# Designing an antibody against SEC31

The target is protein transport protein SEC31 from Sordariomycetidae.

Target sequence: MVDTLSRDMQRVASKAPQNFAPQVKDTQKRLNLLFDHLNNEELVKPDTIAQLSQLANALESKNYGEAHQIQVSIHENKTEECGNWMVGIKRLISMSKATP

Starting antibody Fv, numbered sequentially along each chain: VH: EVQLQESGPSLVKPSQTLSLTCSVTGDSDTRSLWSWIRKFPGNKLEYMGYILAKGRTGYHPSLKSRISITRDTSKNQYYLQLNSVTTEDTATYYCARNYVFYWGQGTSVTVSS VL: DIVLTQSPATLSVTPGDSVSLSCRASQSIEDLLHWYQQKSHESPRLLIKYASRSVSGIPSRFSGSGSGTDFTLSINSVETEDFGMYFCQQHDDTFTTFGGGTKLEIK

All structures and binding outcomes here are computed, and none has been measured experimentally.

## Round 1

The starting design, our first reference, receives heavy-chain K54D and light-chain D93L. K54 forms a salt bridge with target E41, while D93 only grazes target N84.

The pair is predicted to be very harmful and is dropped. The variant cannot be placed reliably on the target. Repulsion between aspartate and E41 is a plausible cause, though neither change is tested alone.

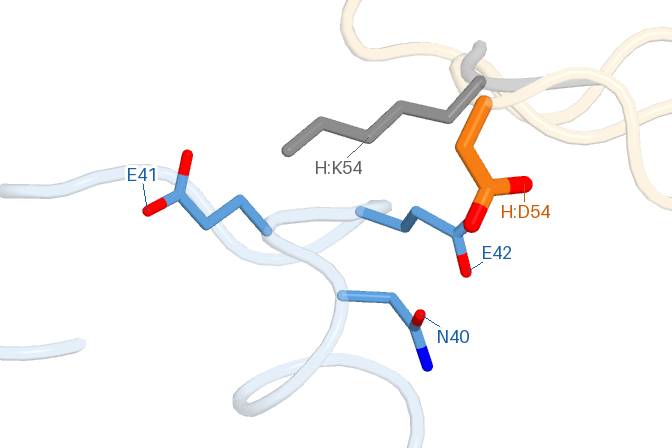
Heavy-chain K54D is laid onto the earlier pose near target N40, E41 and E42, with the old side chain gray, the new one orange and target residues blue. Dashes in these pictures mark polar contacts in a single prediction; the discussion ignores those that don't recur across predictions.

## Round 2

Light-chain D31S replaces an aspartate that brushes target H75 and K90.

The change is predicted to be harmless but brings no gain, so the reference stays. Serine makes no lasting contact, and small gains elsewhere may offset the little that is lost.

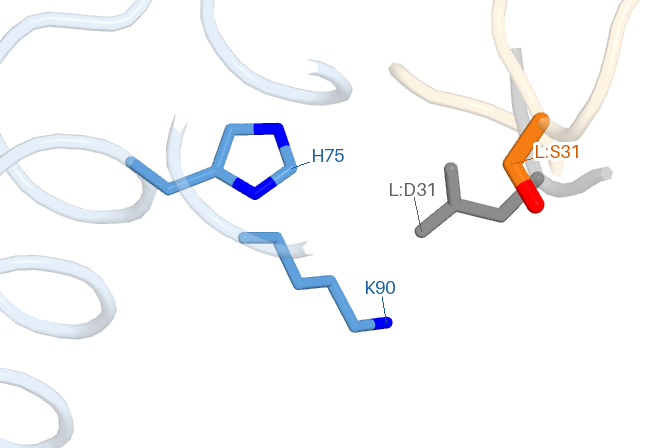
Light-chain D31S is shown with target H75 and K90.

## Round 3

Heavy-chain Y99F and light-chain H91L both alter residues facing target G83. Y99 just reaches it, and H91 rests against it.

By the score, the variant is superior and becomes the reference. F99 lies against target L43 and G83, while L91 keeps the G83 contact and hydrogen-bonds through its backbone to target N84. Light-chain Y50 also gains a hydrogen bond to the target T79 backbone. Less polar side chains probably suit this patch, but the credit cannot be divided.

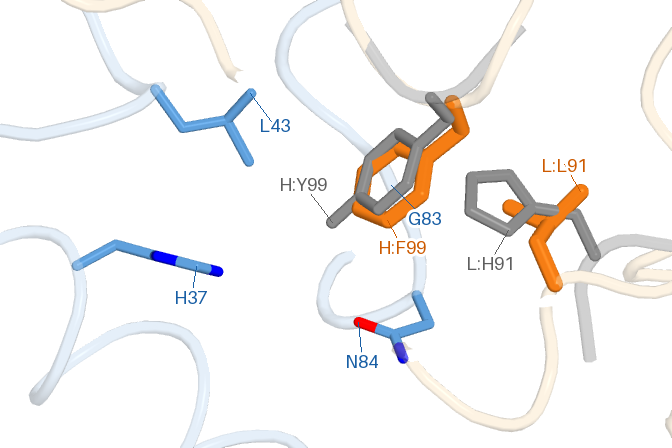
Heavy-chain Y99F and light-chain H91L appear with target H37, L43, G83 and N84.

## Round 4

Next come heavy-chain L52Y and light-chain E30Y. L52 touches target E42. E30 forms a salt bridge with target R91 but also sits near the like charge of target D26.

Together they are predicted to be helpful, and both are kept. Y52 still contacts E42. Y30 hydrogen-bonds to D26 and R91 and lies against target R30, V87 and R91. A neutral ring with a hydroxyl can serve both charges without repelling either, which may explain the pair's gain.

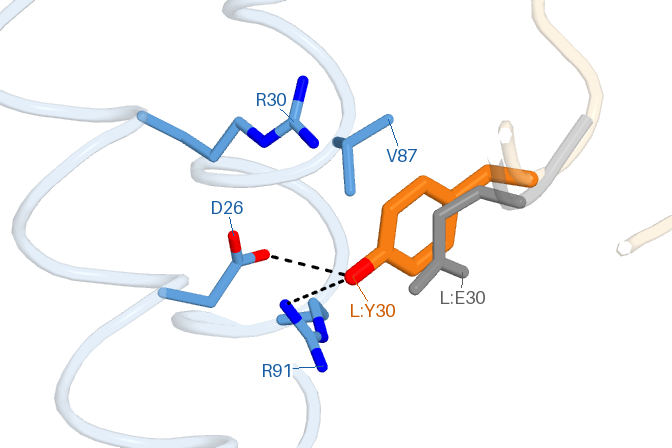
Light-chain E30Y is shown among target D26, R30, V87 and R91.

## Round 5

This round combines heavy-chain D29Q, R31L and F101S with light-chain Y50S. D29 pairs with target K45, R31 runs along the target's E41–P46 stretch, and F101 covers target T79 and E80. Y50 contacts target H75 and T79 and hydrogen-bonds to the T79 and G83 backbones.

The combination is far inferior by the score and is discarded. Q29 reduces the salt bridge to a hydrogen bond. L31 keeps the backbone pairing with target L43 but loses the bond to V44. S101 holds only target E80, and S50 only H75. These losses probably add up.

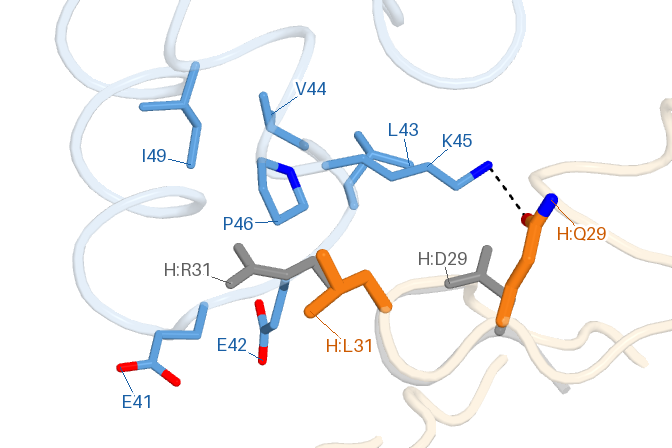
Heavy-chain R31L and D29Q appear beside target E41–P46 and I49.

## Round 6

Heavy-chain L33R replaces a leucine that has no persistent contact with the target.

The change is predicted to be helpful and joins the reference. Arginine makes no persistent contact either, so the contacts do not explain the gain.

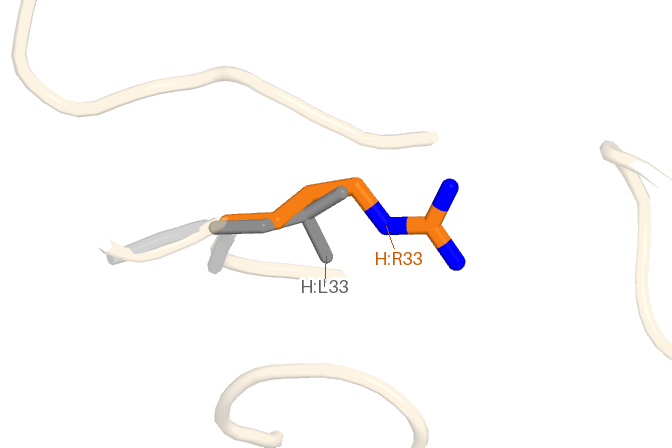
Heavy-chain L33R is shown with no target residue near enough to draw.

## Round 7

Heavy-chain V100G accompanies light-chain R53L, T94D and F95I. Only R53 steadily touches the target, at H75.

This set is superior by the score, and all four changes carry forward. L53 lies against target H75 and E76, the other three still make no regular contact, and light-chain L91 loses its contact with target G83. Leucine may fit this helix surface better, but indirect effects of the others could matter too.

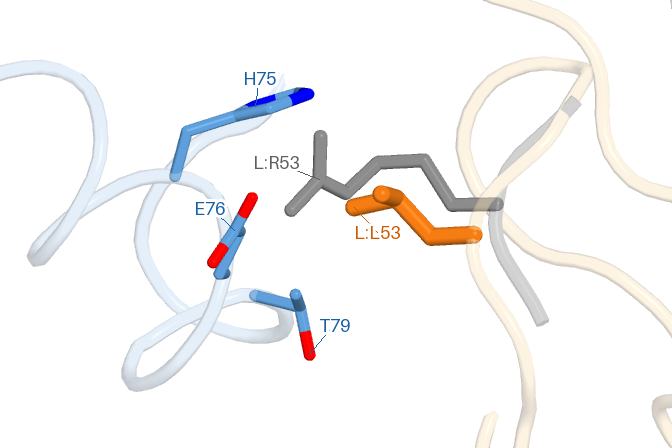
Light-chain R53L is shown with target H75, E76 and T79.

## Round 8

Light-chain L32S shortens a side chain that rests on target N84 and V87.

The prediction is that this is harmful, so leucine stays. Serine only skims V87. Light-chain Y30 loses its hold on target D26 and R30, and light-chain Y50 loses its bond to the target T79 backbone. Leucine's bulk seems to support its neighbours as well as cover the target.

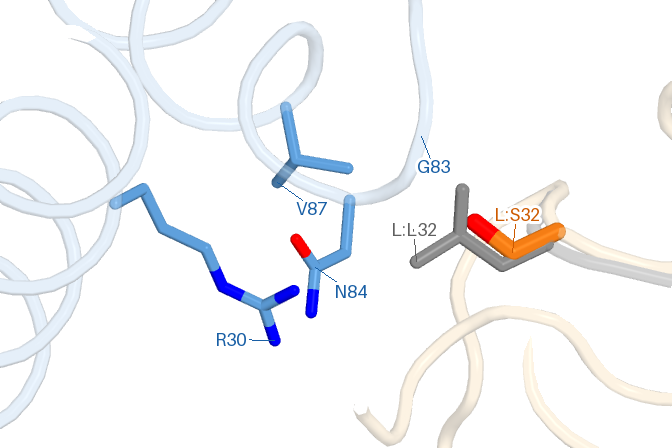
Light-chain L32S appears with target R30, G83, N84 and V87.

## Round 9

Heavy-chain Y52G removes the ring that lies against target E42.

By the score, the variant is inferior, and it is set aside. Glycine hardly reaches E42, although heavy-chain R33 and R56 gain salt bridges to target E42 and D36, respectively. These apparently do not make up for the lost surface or glycine's added flexibility.

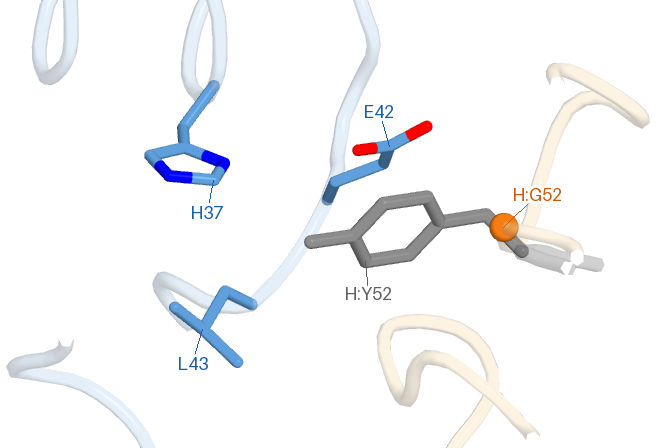
Heavy-chain Y52G is shown with target H37, E42 and L43.

## Round 10

The light chain receives L32N, K49Y, Y50L and D92A. L32 covers target N84 and V87, K49 hydrogen-bonds to target T79, and Y50 engages target H75, T79 and G83. D92 forms a salt bridge with target R30.

The set is predicted to be strongly harmful and is not kept. N32 makes only glancing contacts, Y49 touches T79 without the hydrogen bond, L50 retains only H75, and A92 has just a backbone bond to R30. Losing polar anchors and close packing together is the likely cost.

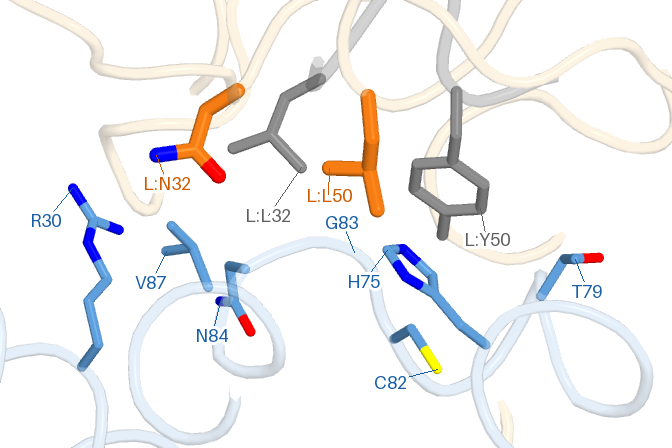
Light-chain Y50L and L32N appear with target R30, H75, T79, C82, G83, N84 and V87.

## Round 11

Light-chain L91P changes a residue that now only brushes target N84.

The result is far inferior by the score, and L91 remains. Proline brushes N84 too, but heavy-chain F99 loses target G83, and light-chain Y30 and Y50 lose hydrogen bonds to target D26 and T79. Proline restricts the backbone and lacks an amide hydrogen, so it probably distorts the loop and displaces its neighbours.

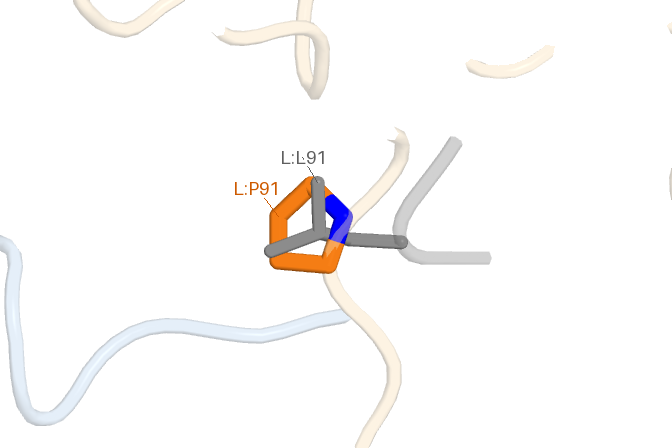
Light-chain L91P is shown with no target residue within drawing range.

## Round 12

Heavy-chain N98D is paired with light-chain I95L. N98 hydrogen-bonds to target E80, while I95 has no regular target contact.

The pair is predicted to be harmful, leaving the reference unchanged. L95 stays off the target, and D98 puts a negative charge beside E80. Repulsion is the likelier explanation, though this round cannot separate the changes.

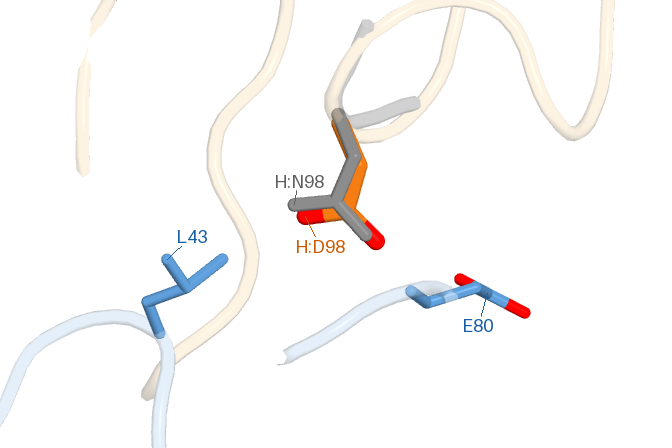
Heavy-chain N98D appears with target L43 and E80.

## Round 13

Heavy-chain Y52K and light-chain Y30Q replace two tyrosines. Y52 touches target E42, and Y30 spans target D26, R30, V87 and R91.

This variant is inferior by the score and is dropped. K52 touches E42 without forming a salt bridge, and heavy-chain K54 loses its bridge to target E41. Q30 keeps both hydrogen bonds and the V87 contact but no longer lies against R30 or R91. Ring surface may therefore matter at one or both positions.

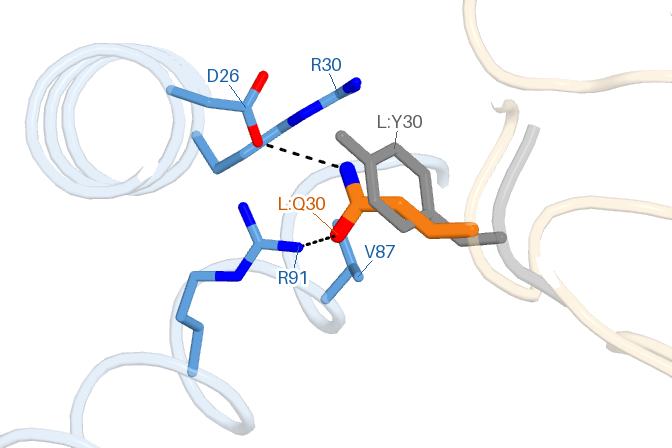
Light-chain Y30Q is shown with target D26, R30, V87 and R91.

## Round 14

Heavy-chain N98D is now tried alone, replacing the amide that hydrogen-bonds to target E80.

Alone, it is also predicted to be harmful, so N98 stays. Aspartate again faces E80 with a like charge. The two side chains are nearly the same size, which points to charge and the lost hydrogen-bond donor as the cause.

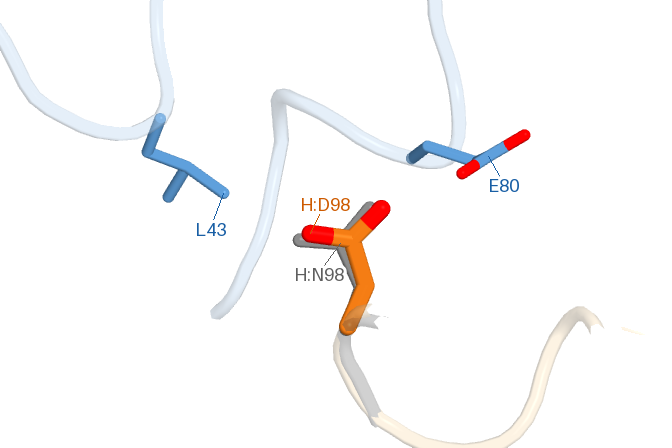
Heavy-chain N98D is shown beside target L43 and E80.

## Round 15

Heavy-chain R31L and F99L are combined with light-chain Y30M and Y50F. R31 hydrogen-bonds to the target L43 and V44 backbones, and F99 covers target L43 and G83. Y30 bonds to target D26 and R91, and Y50 to the target T79 and G83 backbones.

By the score, this set is inferior and is not adopted. L31 loses the V44 bond, and L99 falls out of contact. M30 and F50 still lie against the target but make no hydrogen bonds. Nonpolar contact alone seems a poor substitute, though no single change can be blamed.

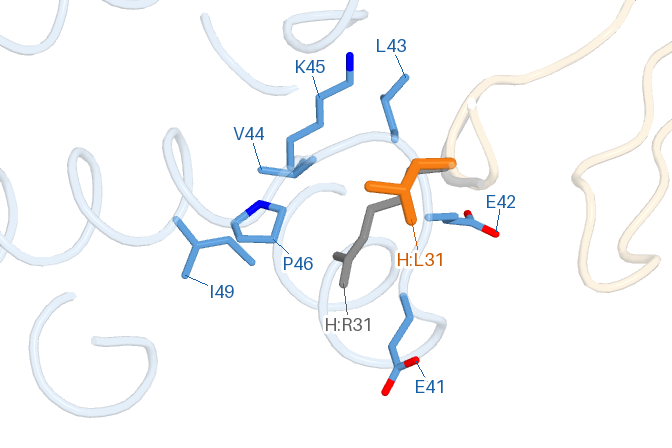
Heavy-chain R31L appears with target E41–P46 and I49.

## What this target wants

The best design is the reference from round 7, far superior to the start by the score. It carries heavy-chain L33R, L52Y, Y99F and V100G, and light-chain E30Y, H91L, R53L, T94D and F95I.

Final sequence: VH: EVQLQESGPSLVKPSQTLSLTCSVTGDSDTRSRWSWIRKFPGNKLEYMGYIYAKGRTGYHPSLKSRISITRDTSKNQYYLQLNSVTTEDTATYYCARNFGFYWGQGTSVTVSS VL: DIVLTQSPATLSVTPGDSVSLSCRASQSIYDLLHWYQQKSHESPRLLIKYASLSVSGIPSRFSGSGSGTDFTLSINSVETEDFGMYFCQQLDDDITTFGGGTKLEIK

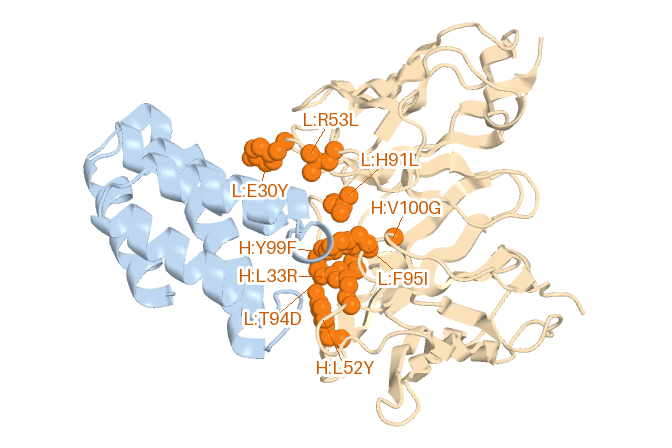
The final complex shows the target in pale blue, the binder in pale orange and side chains that differ from the start as orange spheres.

Along the target's E41–P46 stretch, the predictions favor complementary charges: heavy-chain K54 and R56 against E41 and E42, and D29 against K45. Heavy-chain R31 grips the target backbone, while rings at heavy-chain 52 and 99 cover E42 and L43. Target E80 is best met by positive or neutral partners, here heavy-chain R97, N98, F101 and Y102.

On the light chain, the predictions favor tyrosines at 30 and 50, which combine broad contact with hydrogen bonds, and leucines at 32 and 53 against the target helices. Light-chain K49 bonds to target T79, and D92 pairs with target R30. Many of these preferences rest on grouped changes or on contacts alone.

The clearest things to avoid, going by changes tested singly, are a negative charge at heavy-chain 98, very small residues at heavy-chain 52 or light-chain 32, and proline at light-chain 91.